# Substitutions in a minibinder against Cpp29

The target is the bacterial protein Cpp29.

Target sequence: MAYPLLGTKIVLDEEKILREGKYNLEDMYKAIDEIAQDCKLIKKDKYTYHCMGDKNDLARLGNFVYGNLMEIAWFTKNIKEWIWISEKEGNEELIGDEMGVW

Starting binder sequence: SLEDLIGELAEVTEAIARALVARYGVTDPEIIEALIAPAKEVQREFTERAYREVKADSHGGLSEAEIEAVTYEFVVNVITRFLTLRVKEIAAAQ

Modelled complex:
């Protein structure tokens, strides 16, 4: 593999979203998919996006995670699991305290 | 050092933000500061992560200066896009 795998896993708090009824769950995942496509990530399954495997991977994933999703309130208030996938560094939970918006 | 890089990129982030608000005619100081503060947090978080990824990917083949230079370019890319999108949204709402 010429470039190490980079990606992200995103699982919304589906129980909360359905209970509150403020947003349509399928529309939220569709919006995330559209942002991922705009950042040139490849959707691998319902929850998982991988980078294409070239020299721009880190910038693309950085744009998706930090440049877009991190600042979207409907996303950050409703996220349940959010993993930074890195073959070289290992996987790491993004939810918590480092952004101060949770 | 990573802390020095973060500090340098925070200043670069603010400089980019101020150039963009000037270009798009955003003048309200409260709006400008509300743009810059989150951008610096995004910059700091991404710089720490990008630095670790670049260092790990180098397998010891890059000097510290080379790791920082590569990291710097990734962070400028992300922050420039982040700020450009935000400033355009702000300007359109005026």

Nothing here is measured: the structures and the effects on binding are all computational predictions.

## Mutant 1: Phe82Asn

Binder Phe82, in helix 3, rests against target Gly67 and Glu71. Phe82Asn yields a looser predicted binder, so the starting design stays.

The asparagine hydrogen-bonds to target Glu71 and the backbone of Tyr66. These bonds apparently fail to make up for the surface the ring covers, perhaps because polar groups must give up water to form them.

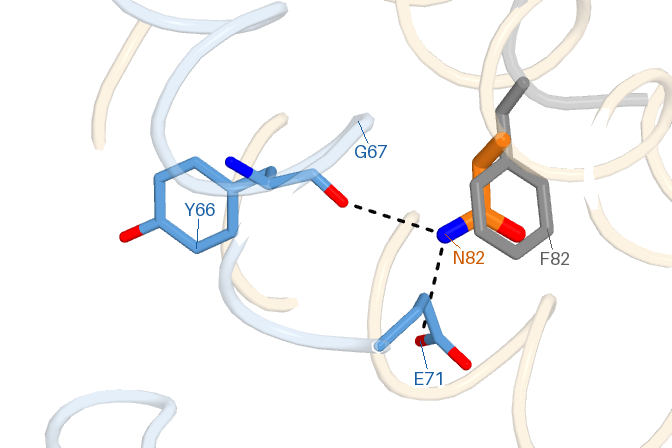
Phe82Asn beside target Tyr66, Gly67 and Glu71, with the old side chain gray, the new one orange and target residues blue. Throughout, dashed lines are the polar contacts of just the one model drawn; some don't hold up in repeat predictions, and the text doesn't count them.

## Mutant 2: Ala50Asp

Binder Ala50, in helix 2, touches target Leu58. Ala50Asp is likely a major setback and is dropped.

The binder can no longer be placed reliably on the target. A plausible cause is the cost of pushing a carboxylate against a hydrophobic side chain.

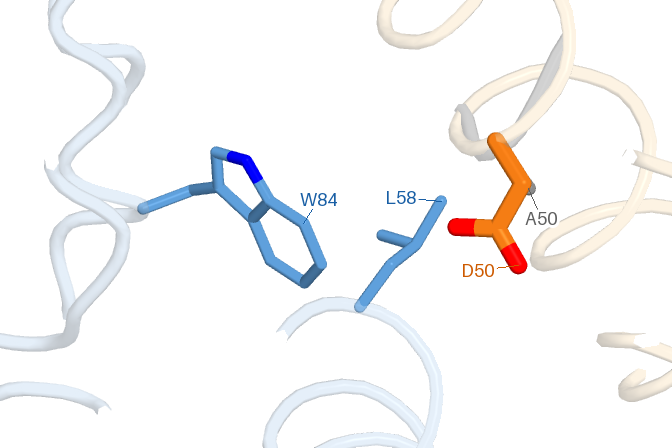
Ala50Asp laid onto the earlier design's pose, with target Leu58 and Trp84.

## Mutant 3: His59Asp

His59, in a binder loop, lies against target Lys88 and hydrogen-bonds to it. In this binder, His59Asp greatly boosts predicted binding, giving a new best design so far.

The aspartate only grazes Lys88, while binder Ala56 picks up contact with that lysine and binder Asn77 with target Ala59. A negative charge near the lysine may help, though so light a contact hardly explains the size of the gain.

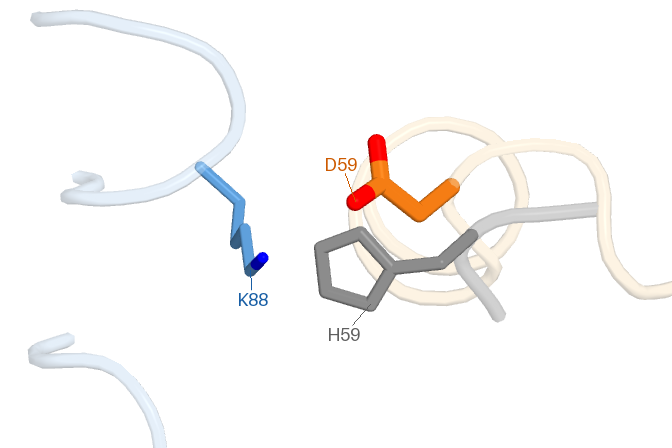
His59Asp with target Lys88.

## Mutant 4: Glu53Asp

From binder helix 2, Glu53 hydrogen-bonds to target strand residues Trp84 and Ser86 and also contacts Leu58 and Glu89. Glu53Asp yields a far looser predicted binder and is not kept.

No dependable bound arrangement emerges. Since the charge is unchanged, reach is the likely problem: aspartate is one methylene shorter and may fall short of the hydrogen-bonding partners.

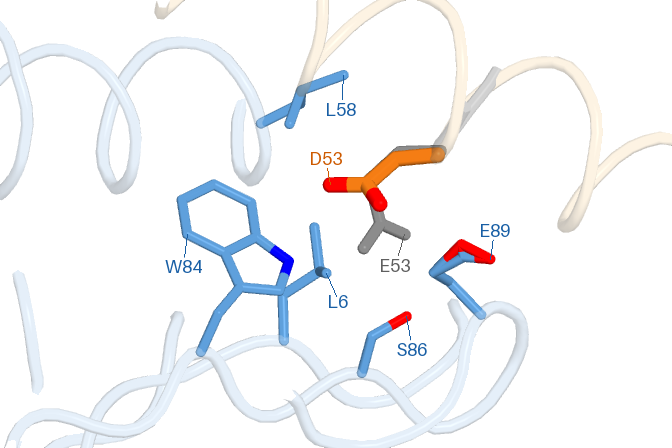
Glu53Asp laid onto the earlier design's pose, with target Leu58, Trp84, Ser86 and Glu89.

## Mutant 5: Pro38Ile

Binder Pro38, in helix 2, just brushes target Glu71. Pro38Ile is likely a wash, so proline stays.

Isoleucine makes equally faint contact, and binder Asn77 loses its hydrogen bond to target Asn63. A larger hydrophobic group seems to offer little to an acidic neighbor.

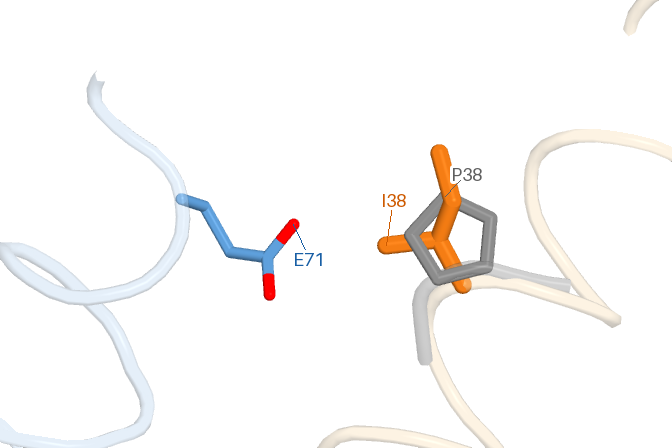
Pro38Ile with target Glu71.

## Mutant 6: Phe74Asp

Phe74, in binder helix 3, covers target helix residues Leu58 and Ala59. Phe74Asp reduces predicted binding and is set aside.

The aspartate still reaches both residues, so the loss probably comes from the kind of contact. A charged group is a poor partner for these nonpolar side chains.

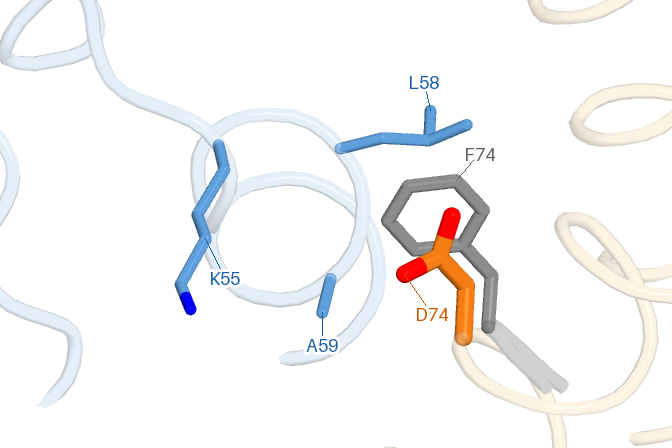
Phe74Asp with target Lys55, Leu58 and Ala59.

## Mutant 7: Arg52His

Binder Arg52, in helix 2, forms salt bridges with target loop residues Glu89 and Glu92. Arg52His is expected to yield a much looser binder, and arginine is retained.

Histidine barely reaches Glu89, and the salt bridges disappear. Being shorter and mostly neutral, it presumably cannot complement this acidic loop.

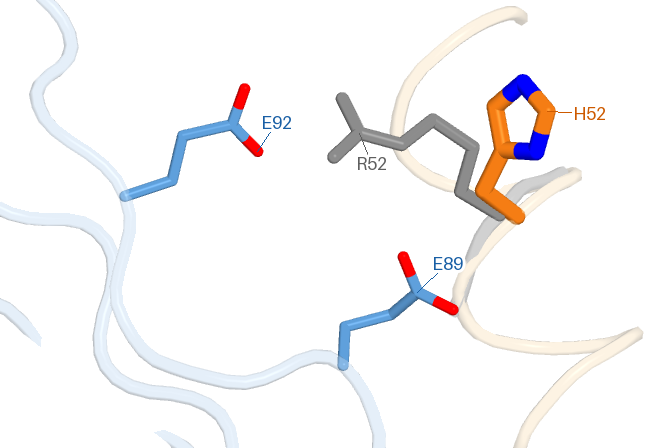
Arg52His with target Glu89 and Glu92.

## Mutant 8: Ala50Trp

The methyl group of binder Ala50 sits against target Leu58. Ala50Trp is likely a severe setback and is discarded.

The modelled complex is too uncertain to give contacts. With both a charged residue and a large aromatic one faring badly, the simplest reading is that this position has little room to spare.

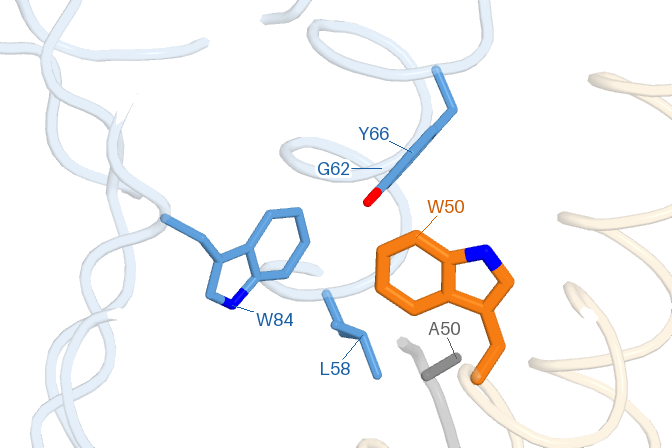
Ala50Trp with target Leu58, Gly62, Tyr66 and Trp84.

## Mutant 9: Arg49Lys and Val78Tyr

Binder Arg49, in helix 2, lies against target Tyr66 and Trp84, hydrogen-bonds to Tyr66 and pairs with Glu92. Binder Val78, in helix 3, touches target Ala59, Gly62 and Asn63. Together, Arg49Lys and Val78Tyr sharply reduce predicted binding, and neither is kept.

The binder's placement becomes uncertain. Lysine lacks arginine's flat hydrogen-bonding head, and tyrosine may crowd the target helix, but this mutant cannot separate the two effects.

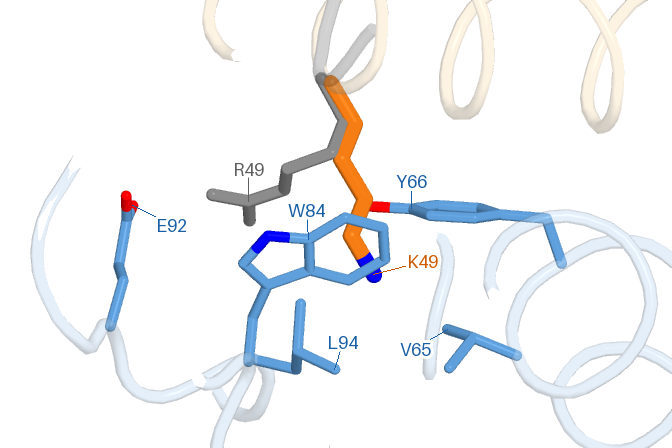
Arg49Lys laid onto the earlier design's pose, with target Tyr66, Trp84 and Glu92.

## Mutant 10: Pro38Arg

Binder Pro38 has only glancing contact with target Glu71. Pro38Arg yields a tighter predicted binder and becomes the best design so far.

The arginine forms a salt bridge with Glu71. Binder Arg86 also gains contact with Glu71 and a hydrogen bond to the target Gly67 backbone, while binder Val42 and Glu53 lose some packing. Because isoleucine makes no difference here, the gain probably reflects charge and reach more than the removal of proline.

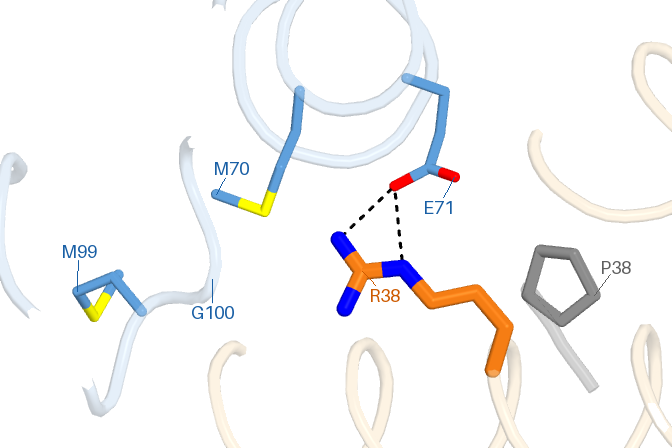
Pro38Arg with target Met70, Glu71 and Met99.

## Mutant 11: Glu45Asp

Binder Glu45, in helix 2, skims target Tyr66, Met70, Glu98 and Met99. Glu45Asp is likely a wash, and the best design so far is unchanged.

The aspartate settles against Tyr66 and hydrogen-bonds to it, but binder Arg38, Arg49 and Val78 lose some packing. The gains and losses may simply cancel.

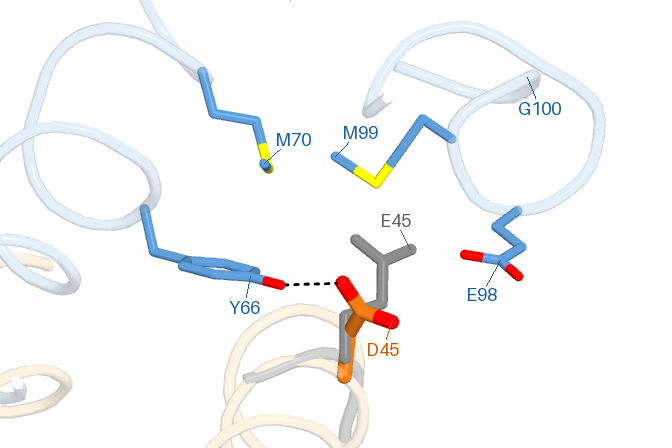
Glu45Asp with target Tyr66, Met70, Glu98 and Met99.

## Mutant 12: Arg81Thr

Arg81, in binder helix 3, leans on target Asn63. In this binder, Arg81Thr boosts predicted binding and is carried forward.

Threonine keeps that contact and adds a hydrogen bond to Asn63. Elsewhere, binder Asp59 now forms a salt bridge with target Lys88. A short hydroxyl-bearing side chain plausibly suits the nearby amide, with less flexibility to lose on binding than arginine has.

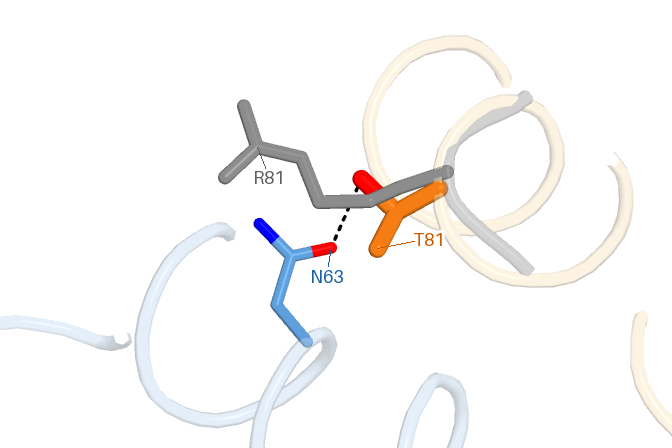
Arg81Thr with target Asn63.

## Mutant 13: Glu45Asp and Asp57Ala

Binder Glu45 now touches target Met99 and sits near the like charge of Glu98. Binder Asp57, at the end of helix 2, contacts target Pro4. Glu45Asp and Asp57Ala together yield a tighter predicted binder, and both are kept.

Asp45 hydrogen-bonds to target Tyr66 and still touches Met99, while Ala57 stays on Pro4. Binder Arg38 gains a hydrogen bond to the Met99 backbone, though binder Arg52 loses its salt bridge to target Glu89. Less repulsion from Glu98 and a nonpolar partner for Pro4 could both help. Glu45Asp alone is neutral in an earlier background, which hints at a role for Ala57, but no mutant isolates it.

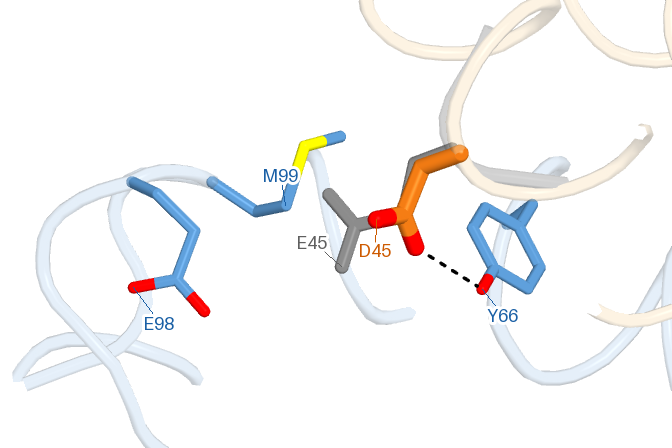
Glu45Asp with target Tyr66, Glu98 and Met99.

## Mutant 14: Phe46Tyr

Binder Phe46, in helix 2, lies across target Leu58, Gly62 and Tyr66. Phe46Tyr likely makes no real difference and is not adopted.

Tyrosine keeps the contacts with Gly62 and Tyr66 and trades packing against Leu58 for a hydrogen bond to its backbone. That looks like an even exchange, with either ring fitting the site.

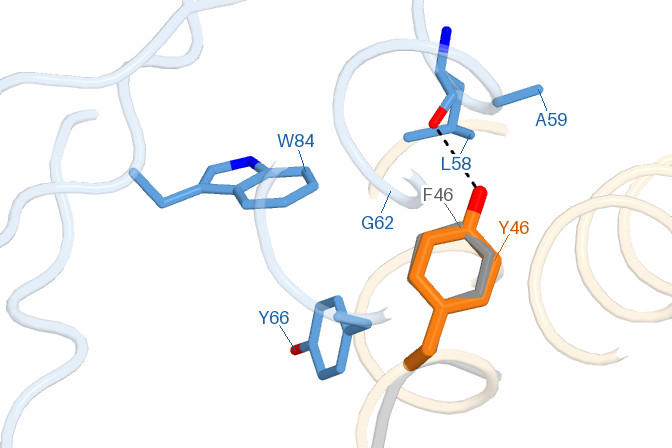
Phe46Tyr with target Leu58, Gly62 and Tyr66.

## Mutant 15: Arg49Asp

Binder Arg49 hydrogen-bonds to target Tyr66, rests on Trp84 and forms a salt bridge with Glu92. Arg49Asp strongly reduces predicted binding and is rejected.

There is no trustworthy bound structure to inspect. Aspartate is probably too short to replace these interactions, and it brings a negative charge toward Glu92.

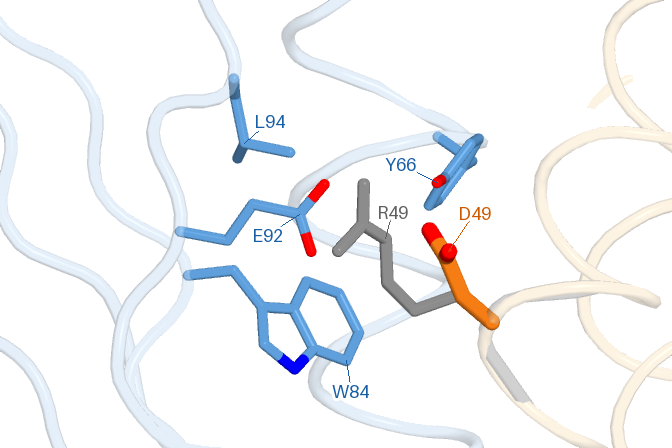
Arg49Asp laid onto the earlier design's pose, with target Tyr66, Trp84 and Glu92.

## Mutant 16: Ile31Val and Phe74His

Binder Ile31, in helix 2, has no consistent contact with the target, while binder Phe74 covers target Leu58 and Ala59. Ile31Val with Phe74His yields a binder predicted to be about equivalent to the best design so far, so neither is kept.

Val31 remains off the interface. His74 holds Leu58 but loses Ala59, and binder Glu53 gains contact with target Leu6. A mostly neutral ring seems more acceptable at position 74 than aspartate, although the paired substitution makes this tentative.

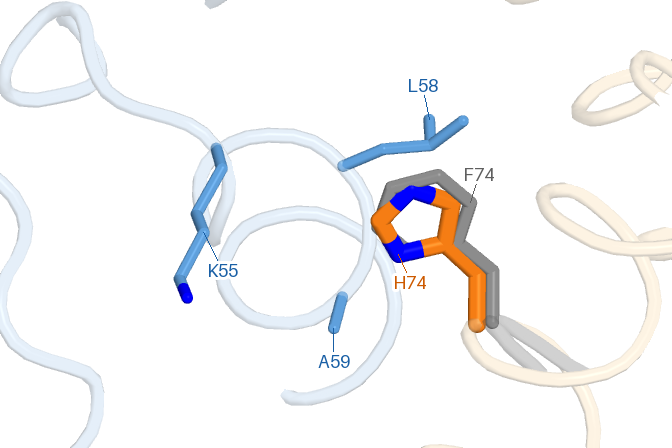
Phe74His with target Lys55, Leu58 and Ala59.

## Mutant 17: Phe82Ser

The ring of binder Phe82 still lies over target Gly67 and Glu71. Phe82Ser is likely a setback, and phenylalanine stays.

Serine touches Gly67 and hydrogen-bonds to Glu71. Some packing appears elsewhere, but binder Asp45 and Arg86 lose their hydrogen bonds to the target. As with asparagine, a small polar residue appears unable to replace the ring's broad surface.

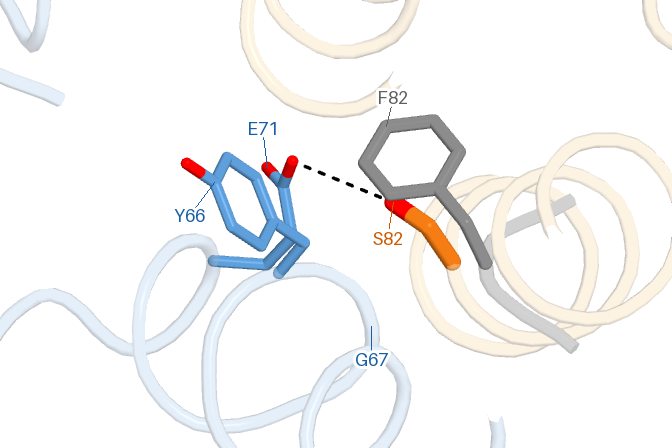
Phe82Ser with target Tyr66, Gly67 and Glu71.

## Mutant 18: Asp45Tyr

Binder Asp45 hydrogen-bonds to target Tyr66 and also touches Met99. In this binder, Asp45Tyr does not appreciably alter predicted binding, so aspartate remains.

The tyrosine lies against target Tyr66 and Glu98 without that hydrogen bond, and binder Arg38 shifts its backbone partner from Met99 to Glu98. Position 45 seems tolerant, with quite different side chains finding comparable contacts.

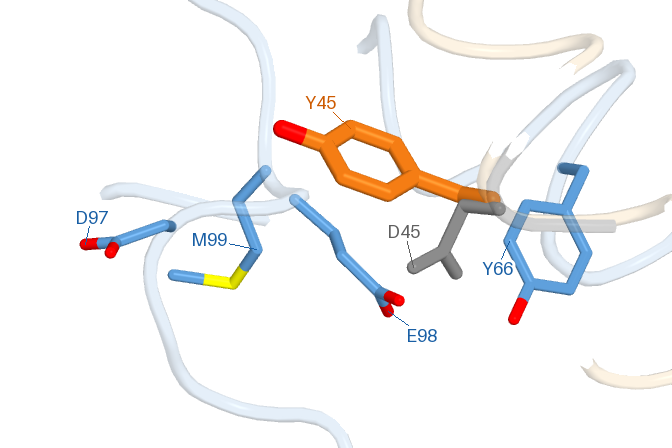
Asp45Tyr with target Tyr66, Glu98 and Met99.

## Mutant 19: Val78Phe

Binder Val78 sits against target Ala59 and Gly62. Val78Phe yields a far looser predicted binder and is dropped.

The ring spreads over target Gly62, Asn63, Tyr66 and Gly67 but leaves Ala59, and binder Arg38 and Asp45 lose their hydrogen bonds to target Met99 and Tyr66, respectively. Extra bulk this close to the target helix probably disturbs the surrounding fit, even as it adds contacts.

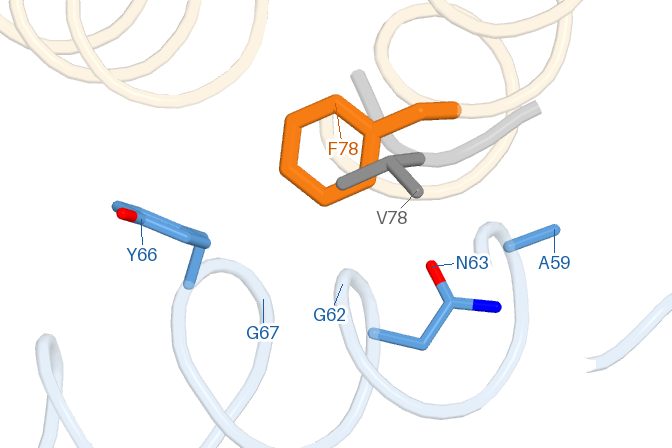
Val78Phe with target Ala59, Gly62, Asn63, Tyr66 and Gly67.

## The best design overall

Mutant 13 is the best of the series, carrying Pro38Arg, Glu45Asp, Asp57Ala, His59Asp and Arg81Thr. It is predicted to bind far better than the starting design, and its interface is modelled with confidence.

Final binder sequence: SLEDLIGELAEVTEAIARALVARYGVTDPEIIEALIARAKEVQRDFTERAYREVKAASDGGLSEAEIEAVTYEFVVNVITTFLTLRVKEIAAAQ

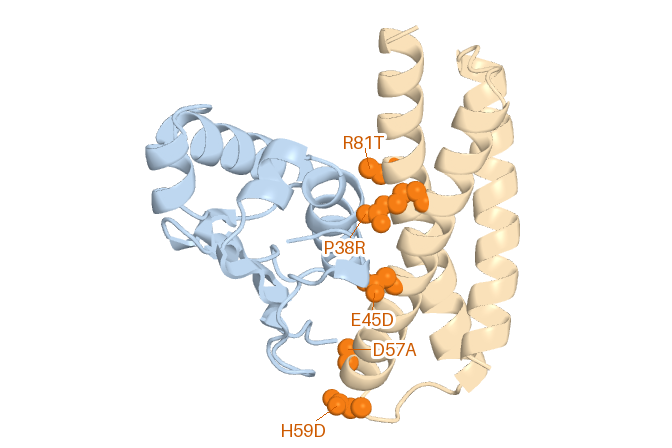
The whole final complex, with the target pale blue, the binder pale orange and the side chains that differ from the start as orange spheres.

## What Cpp29 wants from a binder

The predictions favor long, charged side chains along binder helix 2. Arg49 and Arg52 meet the target's acidic loop around Glu92, Arg38 pairs with target Glu71, and Glu53 reaches target Trp84 and Ser86. Shorter replacements at binder positions 49, 52 and 53 fare very badly, even when the charge is preserved, as in Glu53Asp.

Against the target helix that runs from Leu58 toward Glu71, the predictions favor nonpolar residues matched to the available room. Binder positions 50 and 78 do best staying small, as alanine and valine, while rings suit positions 46, 74 and 82. They disfavor bulk at 50 or 78, aspartate at 50 or 74, and small polar residues at 82.

Around these contacts, they favor binder Asp59 near target Lys88, binder Thr81 beside target Asn63 and, less certainly, binder Ala57 on target Pro4. Binder position 45 accepts several side chains. An added hydrogen bond alone is no assurance of better predicted binding, especially when it costs existing packing.